Fitting a nanobody to ribosome-binding factor A

The site on bacterial ribosome-binding factor A posed a mixed chemical problem. An exposed phenylalanine and leucine lay beside a largely polar helix and a loop with accessible backbone groups, so a binder had to cover greasy surface without stranding hydrogen-bonding partners. Every structure here was modelled, and every verdict on binding came from a prediction about the interface, not from measurement.

Target sequence: MADRDRKNLKFANILKYQITQIIQKELSDPRIGFITITNIKISSDRRRATVYVSILGDEKQKKESLKGLTSAAGFIRHTLSRKIETRFTPEIEFIEDINPATRVEEILREIEGSKEQ

Starting nanobody: DVQLVESGGGLVQPGGSLRLSCAASGRTISDYDMGWFRQAPGKEREFVVAINPRGKTLDAVSLEGRFTISRDNAKNTVYLQINSLRPEDTAVYYCASQDILKALNFGNPGDIDYWGQGTLVTVSS

The predicted pose of the binder on its target:
Amino acid sequence: MADRDRKNLKFANILKYQITQIIQKELSDPRIGFITITNIKISSDRRRATVYVSILGDEKQKKESLKGLTSAAGFIRHTLSRKIETRFTPEIEFIEDINPATRVEEILREIEGSKEQ
Amino acid sequence: DVQLVESGGGLVQPGGSLRLSCAASGRTISDYDMGWFRQAPGKEREFVVAINPRGKTLDAVSLEGRFTISRDNAKNTVYLQINSLRPEDTAVYYCASQDILKALNFGNPGDIDYWGQGTLVTVSS
Repeated sequence: MADRDRKNLKFANILKYQITQIIQKELSDPRIGFITITNIKISSDRRRATVYVSILGDEKQKKESLKGLTSAAGFIRHTLSRKIETRFTPEIEFIEDINPATRVEEILREIEGSKEQ
Repeated sequence: DVQLVESGGGLVQPGGSLRLSCAASGRTISDYDMGWFRQAPGKEREFVVAINPRGKTLDAVSLEGRFTISRDNAKNTVYLQINSLRPEDTAVYYCASQDILKALNFGNPGDIDYWGQGTLVTVSS
């Protein structure tokens, strides 16, 4: 029981790293802006992975980024299957993280240069 | 080993233009978010502009579009074009690589923050 939970956490971290690398190095869709993967939730059978993303920009830019990521989900799954050793490569779904962790949101806000003081 | 070397700073007149360069080594800039920050005396370092691997850009709204980022992937170099220079643009300008522009929060120790040493832009009064 504890070992399976540790293995699932390790698997989620591997997915987070690999999906980030795929997005940055292997996608060319210009709709995809500045994104950060804030969390990944994996189904108990490891057949599905929900990738939560924080997206910089206005609502239009966020919508376009999510559309680009969603249209790339199949390619990302395929590329993952070549990069990781697993019996099942989970199906990938991207969801905007509306309430990201405060620290991550603060870092993204600083990067965007918002100085509302 | 990633190195970012800025150049092109100097003394300019108000209303003038300047182009800064950031030559990168040890990292292929087309694979990473790249950006420019600046730090005026006595102030915190602030975001100016960024470009992602797909060519999309983001600029600080307060800069009114006067700052444009571009890149030349063949030369592994990022540029900052500054137009309509004002005295308040006087600052040290820093090139930065992806680790600051993309927050990787899970335990991946392989990515580190990279900054250049900076190049000074002085706008005369």

Residues are numbered sequentially along each chain, not by an antibody scheme. All mutations were in the nanobody, and each design was compared with the reference, the best so far. Initially the binder's CDR2 loop made most of the contacts, around target residues Ile23 to Phe34.

The first design combined Asp33Tyr, Phe106Asp and Asn108Ile. Only Asp33 had steady contacts, hydrogen-bonding to target Gln24 and resting on Phe34. The calculation disfavored the set. Tyr33 kept Phe34 and bonded to the target's Ile35 backbone, but the pose shifted and binder Arg54 lost its bond to Gln24, a possible cost.

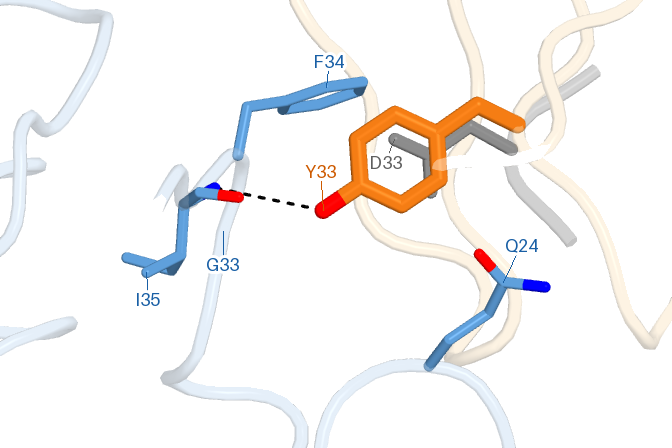
Asp33Tyr near target Gln24, Phe34 and Ile35, with the old side chain gray, the new one orange and target residues blue. Only one of the repeated predictions is pictured each time, with dashes for its possible hydrogen bonds; the text counts only contacts that most of the models share.

Asp31Trp, Asn52Leu and Leu58His came next. Asp31 had touched target Lys25, Asn52 had bonded to the Ile32 and Gly33 backbone and leaned on Phe34, and Leu58 had covered Phe34 and Leu56. This design was strongly disfavored. No reliable pose emerged, and no single mutation could be blamed.

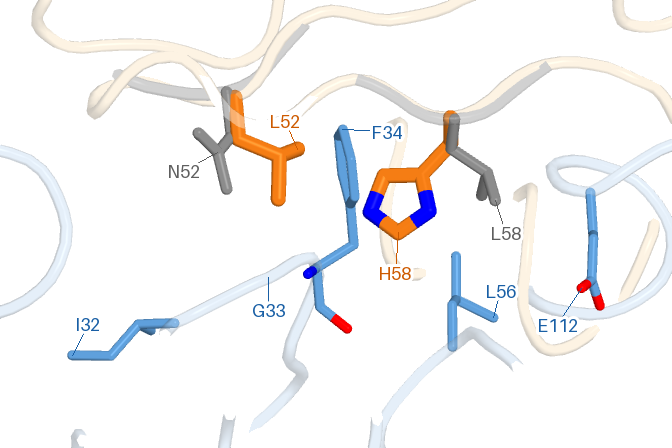
Leu58His and Asn52Leu, laid onto the earlier pose, near target Ile32, Gly33, Phe34 and Leu56.

Asn52Tyr alone then replaced the amide that bonded to the target's loop backbone. The calculation went heavily against it and could not place the binder confidently. A large ring probably could not fit where the short amide had reached.

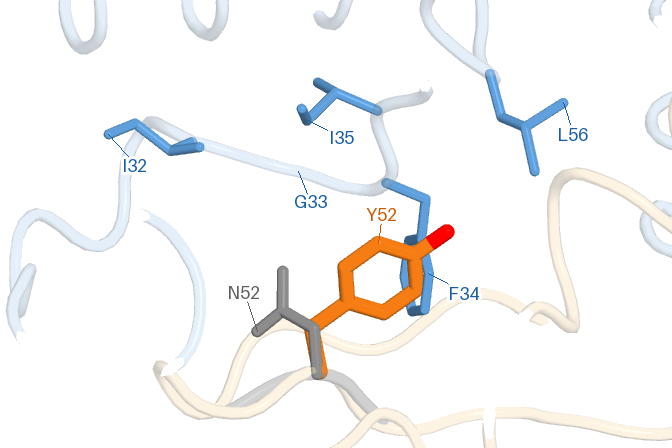
Asn52Tyr, laid onto the earlier pose, beside target Ile32, Gly33 and Phe34.

Pro53Ile, Leu101Ile and Leu104Met changed a proline against target Gln24, a leucine without steady contacts and a leucine on target Thr20. The combination was disfavored. Ile53 kept Gln24, Ile101 reached target Tyr17 and Gln21, and Met104 made a backbone hydrogen bond with Thr36. Binder Arg54 again lost its bond to Gln24, which may have outweighed these gains.

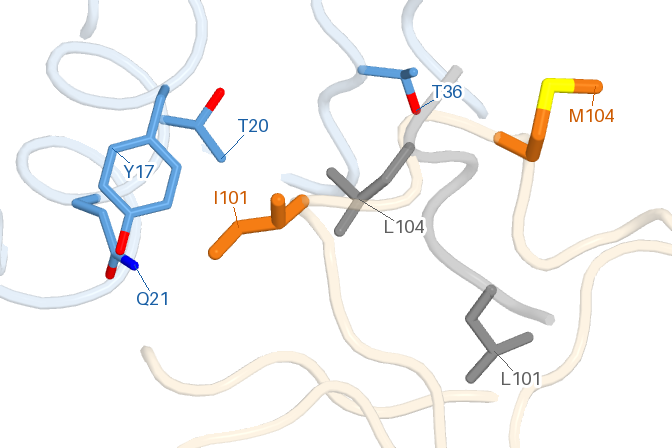
Leu104Met and Leu101Ile near target Tyr17, Thr20, Gln21 and Thr36, with the old binder laid onto the new pose.

Another design carried Asp31Asn, Arg54Pro and Leu101Ile. Asp31 had touched target Lys25, and Leu101 had no steady partner. Arg54 had bonded to target Gln24 and the backbone of Ile23, Ile32 and Gly33, while lying along Leu27 to Asp29. The design was sharply disfavored, with no dependable pose. Proline cannot donate hydrogen bonds, making it the likeliest cause.

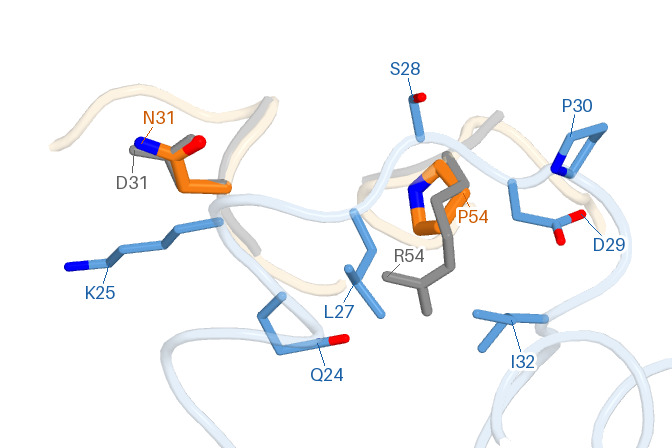
Arg54Pro and Asp31Asn, laid onto the earlier pose, near target Gln24, Lys25, Leu27 and Ile32.

Arg54Lys altered that same network by itself, keeping the positive charge. It was strongly disfavored, and the docking became uncertain. Charge was apparently not enough: arginine's flat guanidinium can donate to several spaced carbonyls in a way that lysine's single amino group cannot match.

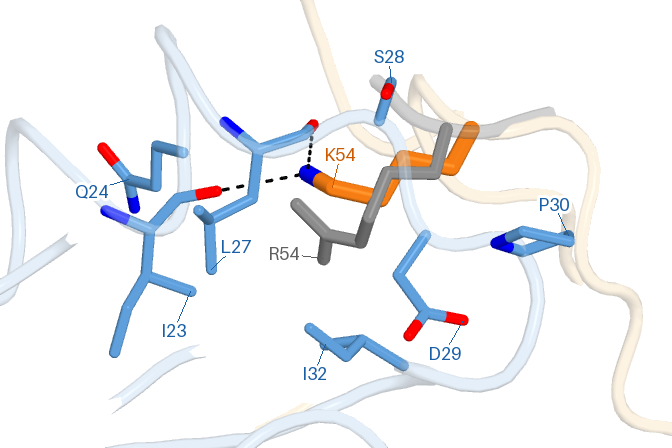
Arg54Lys among target Ile23, Gln24, Leu27 and Ile32.

Asn52Lys, Arg54Ser and Thr57Val replaced both residues bonded to the target's Ile32 and Gly33 backbone, plus a threonine that grazed Phe34. The calculation disfavored this by a wide margin. No convincing complex formed, plausibly because both backbone readers were gone.

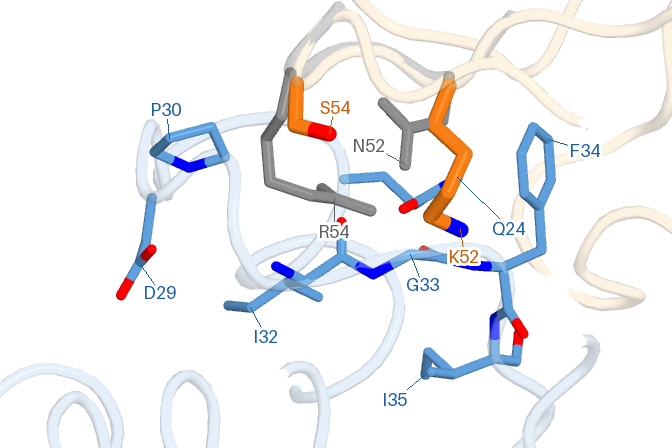
Arg54Ser and Asn52Lys, laid onto the earlier pose, near target Gln24, Ile32, Gly33 and Phe34.

Tyr32Phe, Leu101Phe and Phe106Ser involved residues with no steady target contact. The calculation was essentially indifferent, and the starting design remained the reference. In a different pose, binder Phe32 met target Lys25, and Phe101 lay across Phe34, Ile35, Thr36 and Leu56. The added contacts brought no clear predicted gain.

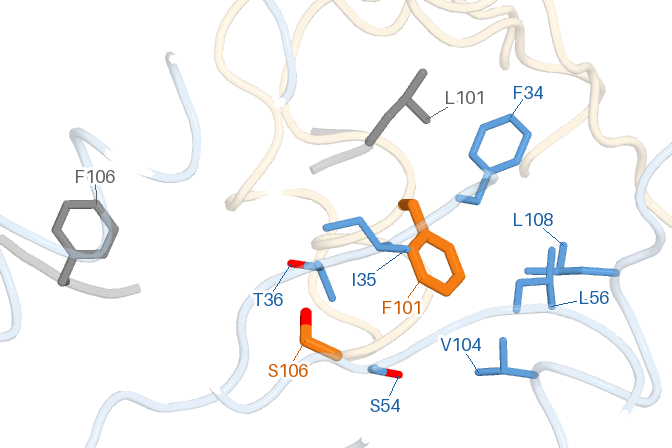
Leu101Phe and Phe106Ser near target Phe34, Ile35, Thr36 and Leu56, with the old binder laid onto the new pose.

Ala103Gly removed a CDR3 methyl group that brushed target Thr36. It was favored by the calculation and became the reference. Gly103 still only skimmed Thr36, but the pose shifted. Binder Asp31 formed a salt bridge with target Lys25, and binder Lys56 bonded to the Pro30 backbone, while Asp33 lost its bond to Gln24 and Asn52 its bond to Ile32. Glycine's flexibility may have let the binder settle differently.

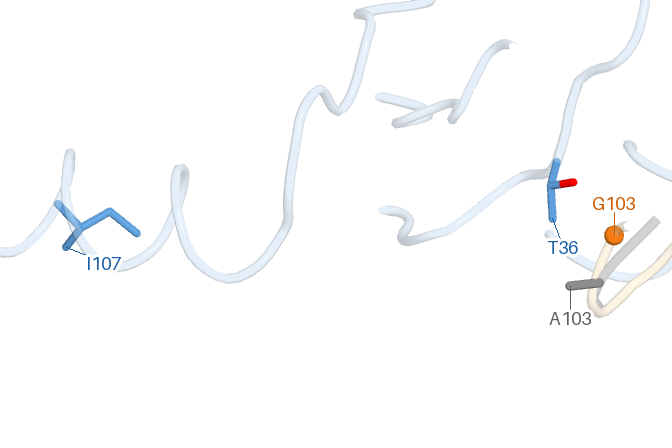
Ala103Gly near target Thr36 and Ile107.

On this background came Leu58Phe, Lys102Tyr and Phe106Leu. Leu58 now rested on target Phe34, Lys102 grazed Thr36, and Phe106 covered Phe34 and Leu56. The trio was disfavored. Phe58 extended to target Leu56 and Gly57, and Tyr102 reached target Arg103, but Leu106 kept only Leu56. The Asp31 salt bridge and binder Leu101's contact with Thr20 disappeared, perhaps the price of rearranging the interface.

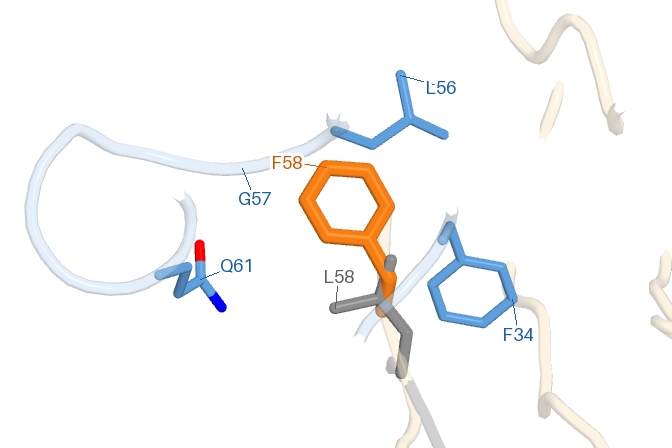
Leu58Phe against target Phe34, Leu56 and Gly57.

Asp33Ile put a branched hydrocarbon in place of the acid lying on target Phe34. The calculation disfavored it. Ile33 kept that contact, but the pose moved and binder Phe106 left Phe34 and Leu56. A greasier side chain did not help even beside an aromatic ring, possibly because its shape fitted poorly.

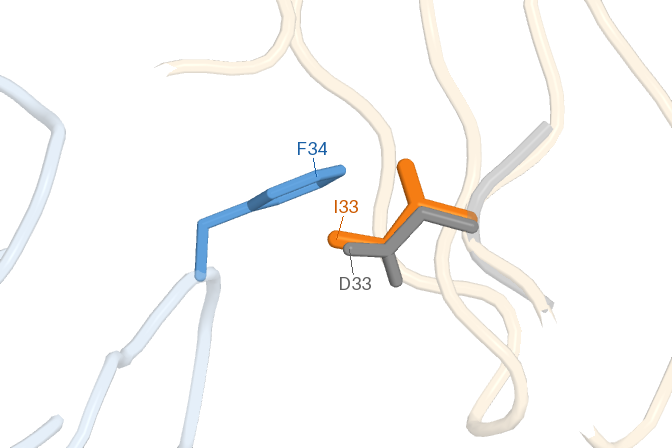
Asp33Ile beside target Phe34, with the old binder laid onto the new pose.

Asp33Asn, Lys102Ile and Gly107Lys changed that same acid, the lysine grazing target Thr36 and a glycine without steady contacts. Together they were favored, and this design became the reference, retaining Gly103. Asn33 stayed on Phe34, while Ile102 and Lys107 found no steady partner. Elsewhere in CDR3, Gly103 made a backbone hydrogen bond with target Thr36, Leu104 settled against Thr36, and Asn105 met target Leu56 as Phe106 withdrew. The benefit seemed indirect and could not be assigned to one mutation.

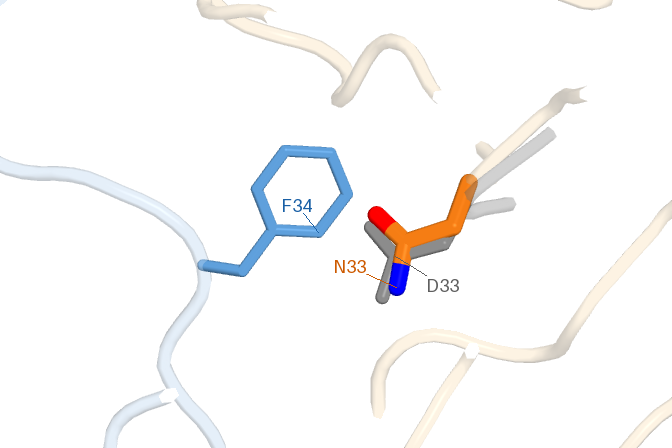
Asp33Asn beside target Phe34.

Leu58Met, Ile100Lys and Leu101Asn followed. Leu58 had covered target Phe34 and Leu56, Ile100 had lain on Thr20 and Gln24, and Leu101 had touched Tyr17 and Thr20 and made a backbone bond with Lys16. The result was heavily disfavored. Met58 kept its partners, but Lys100 had none, and Asn101 held Tyr17 and bonded to Gln21. Losing nonpolar cover on the helix probably hurt, and a new salt bridge from binder Lys56 to target Glu64 did not compensate.

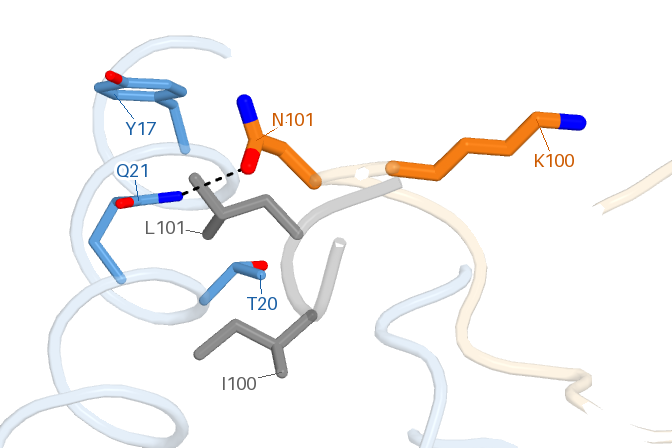
Leu101Asn and Ile100Lys near target Tyr17, Thr20 and Gln21, with the old binder laid onto the new pose.

Leu58Arg alone changed the leucine over target Phe34 and Leu56. The calculation strongly disfavored it. Arg58 kept both contacts and added hydrogen bonds to target Gln61 and the Leu56 backbone. However, binder Arg54 lost its bond to Ile23, and Gly103 its bond to Thr36. The long, charged side chain may have suited the greasy patch poorly and disturbed better contacts.

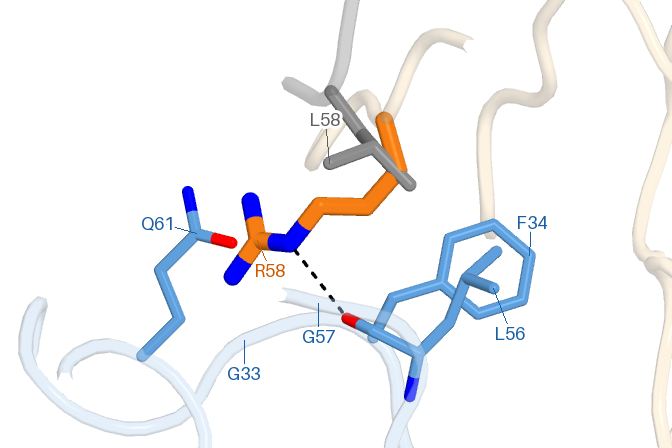
Leu58Arg near target Phe34, Leu56 and Gln61.

Arg54Phe, Leu104Ser and Phe106Gln replaced the arginine bonded into the target loop, the leucine on target Thr36 and a ring just reaching Leu56. This set was markedly disfavored. Phe54 lay against target Ile23, Leu27 and Ile32 without hydrogen bonds, Ser104 made only glancing contacts, and Gln106 met Phe34. Filling the arginine's space was probably no substitute for satisfying the carbonyls.

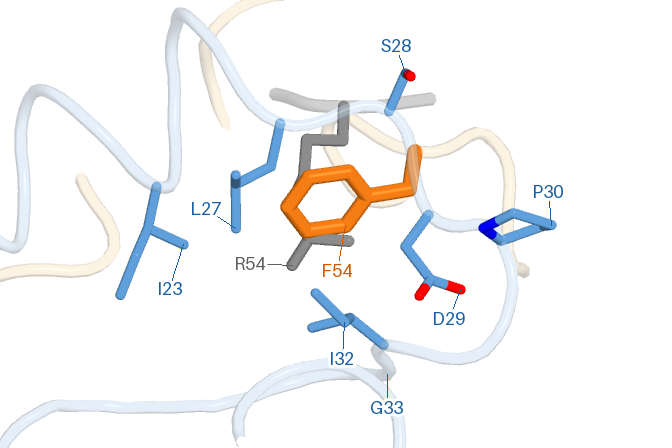
Arg54Phe among target Ile23, Leu27, Ile32 and Gly33.

Lys56Pro changed the binder residue that bonded to the target's Pro30 backbone and touched Gly33. The calculation disfavored it severely. Pro56 sat against both residues without the bond, the pose shifted, and CDR3 lost its contact from Leu101 to target Thr20 and its bond to Thr36. Either the missing donor or a stiffened CDR2 could have been responsible.

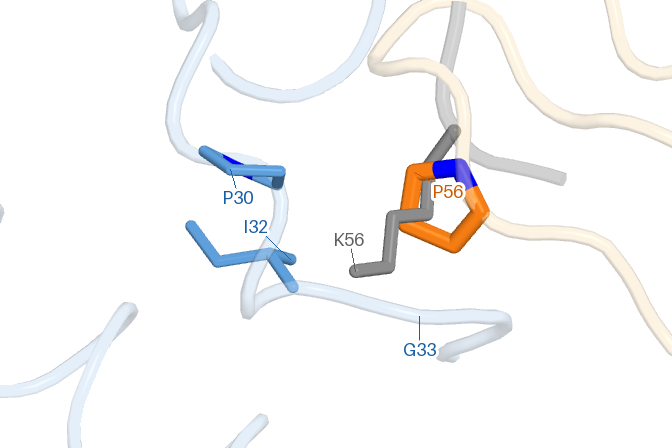
Lys56Pro near target Pro30, Ile32 and Gly33.

Leu101Pro replaced the leucine engaging target Lys16, Tyr17 and Thr20. It was disfavored. Pro101 touched Gln24 instead, and although binder Asn33 and Ile100 gained helix contacts, Gly103 and Leu104 lost their hold on target Thr36. Proline lacks a backbone NH and restricts the chain, so it probably reshaped CDR3.

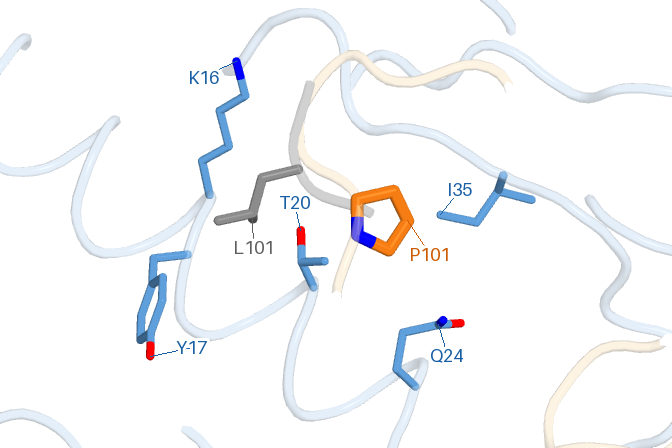
Leu101Pro near target Lys16, Tyr17, Thr20 and Gln24.

The best design overall carried Asp33Asn, Lys102Ile, Ala103Gly and Gly107Lys. The calculation favored it greatly over the start and modelled its interface with confidence.

Final nanobody: DVQLVESGGGLVQPGGSLRLSCAASGRTISDYNMGWFRQAPGKEREFVVAINPRGKTLDAVSLEGRFTISRDNAKNTVYLQINSLRPEDTAVYYCASQDILIGLNFKNPGDIDYWGQGTLVTVSS

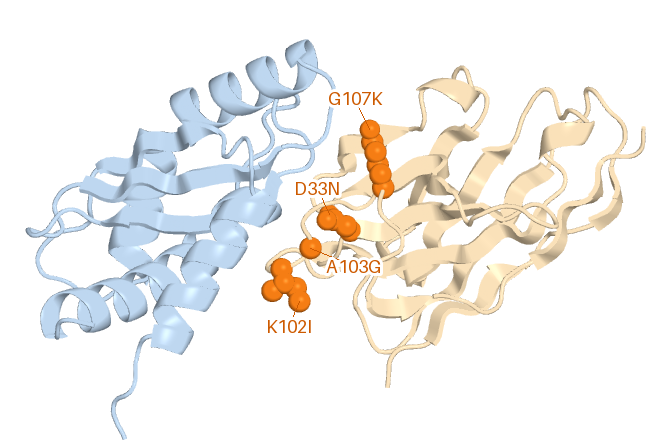
The final complex, with the target pale blue, the binder pale orange and side chains that differ from the start as orange spheres.

The predictions favored a binder that hydrogen-bonded to the target's loop backbone and covered the surfaces on either side. In CDR2, that meant Arg54 for the carbonyls of target Ile23, Ile32 and Gly33, compact Asn52 beside Gly33, Lys56 toward Pro30, and Leu58 over target Phe34 and Leu56. Along the target helix, the preferred design placed Asp31 opposite Lys25 and nonpolar Ile100 and Leu101 over Tyr17, Thr20 and Gln24. It also kept a small polar residue at binder position 33 and glycine at 103, with Gly103 and Leu104 against target Thr36.

The calculations argued against replacing binder Arg54, even with lysine, and against bulk at 52, positive charge at 58 or proline at 56 and 101. New contacts were seldom favored when they displaced established ones.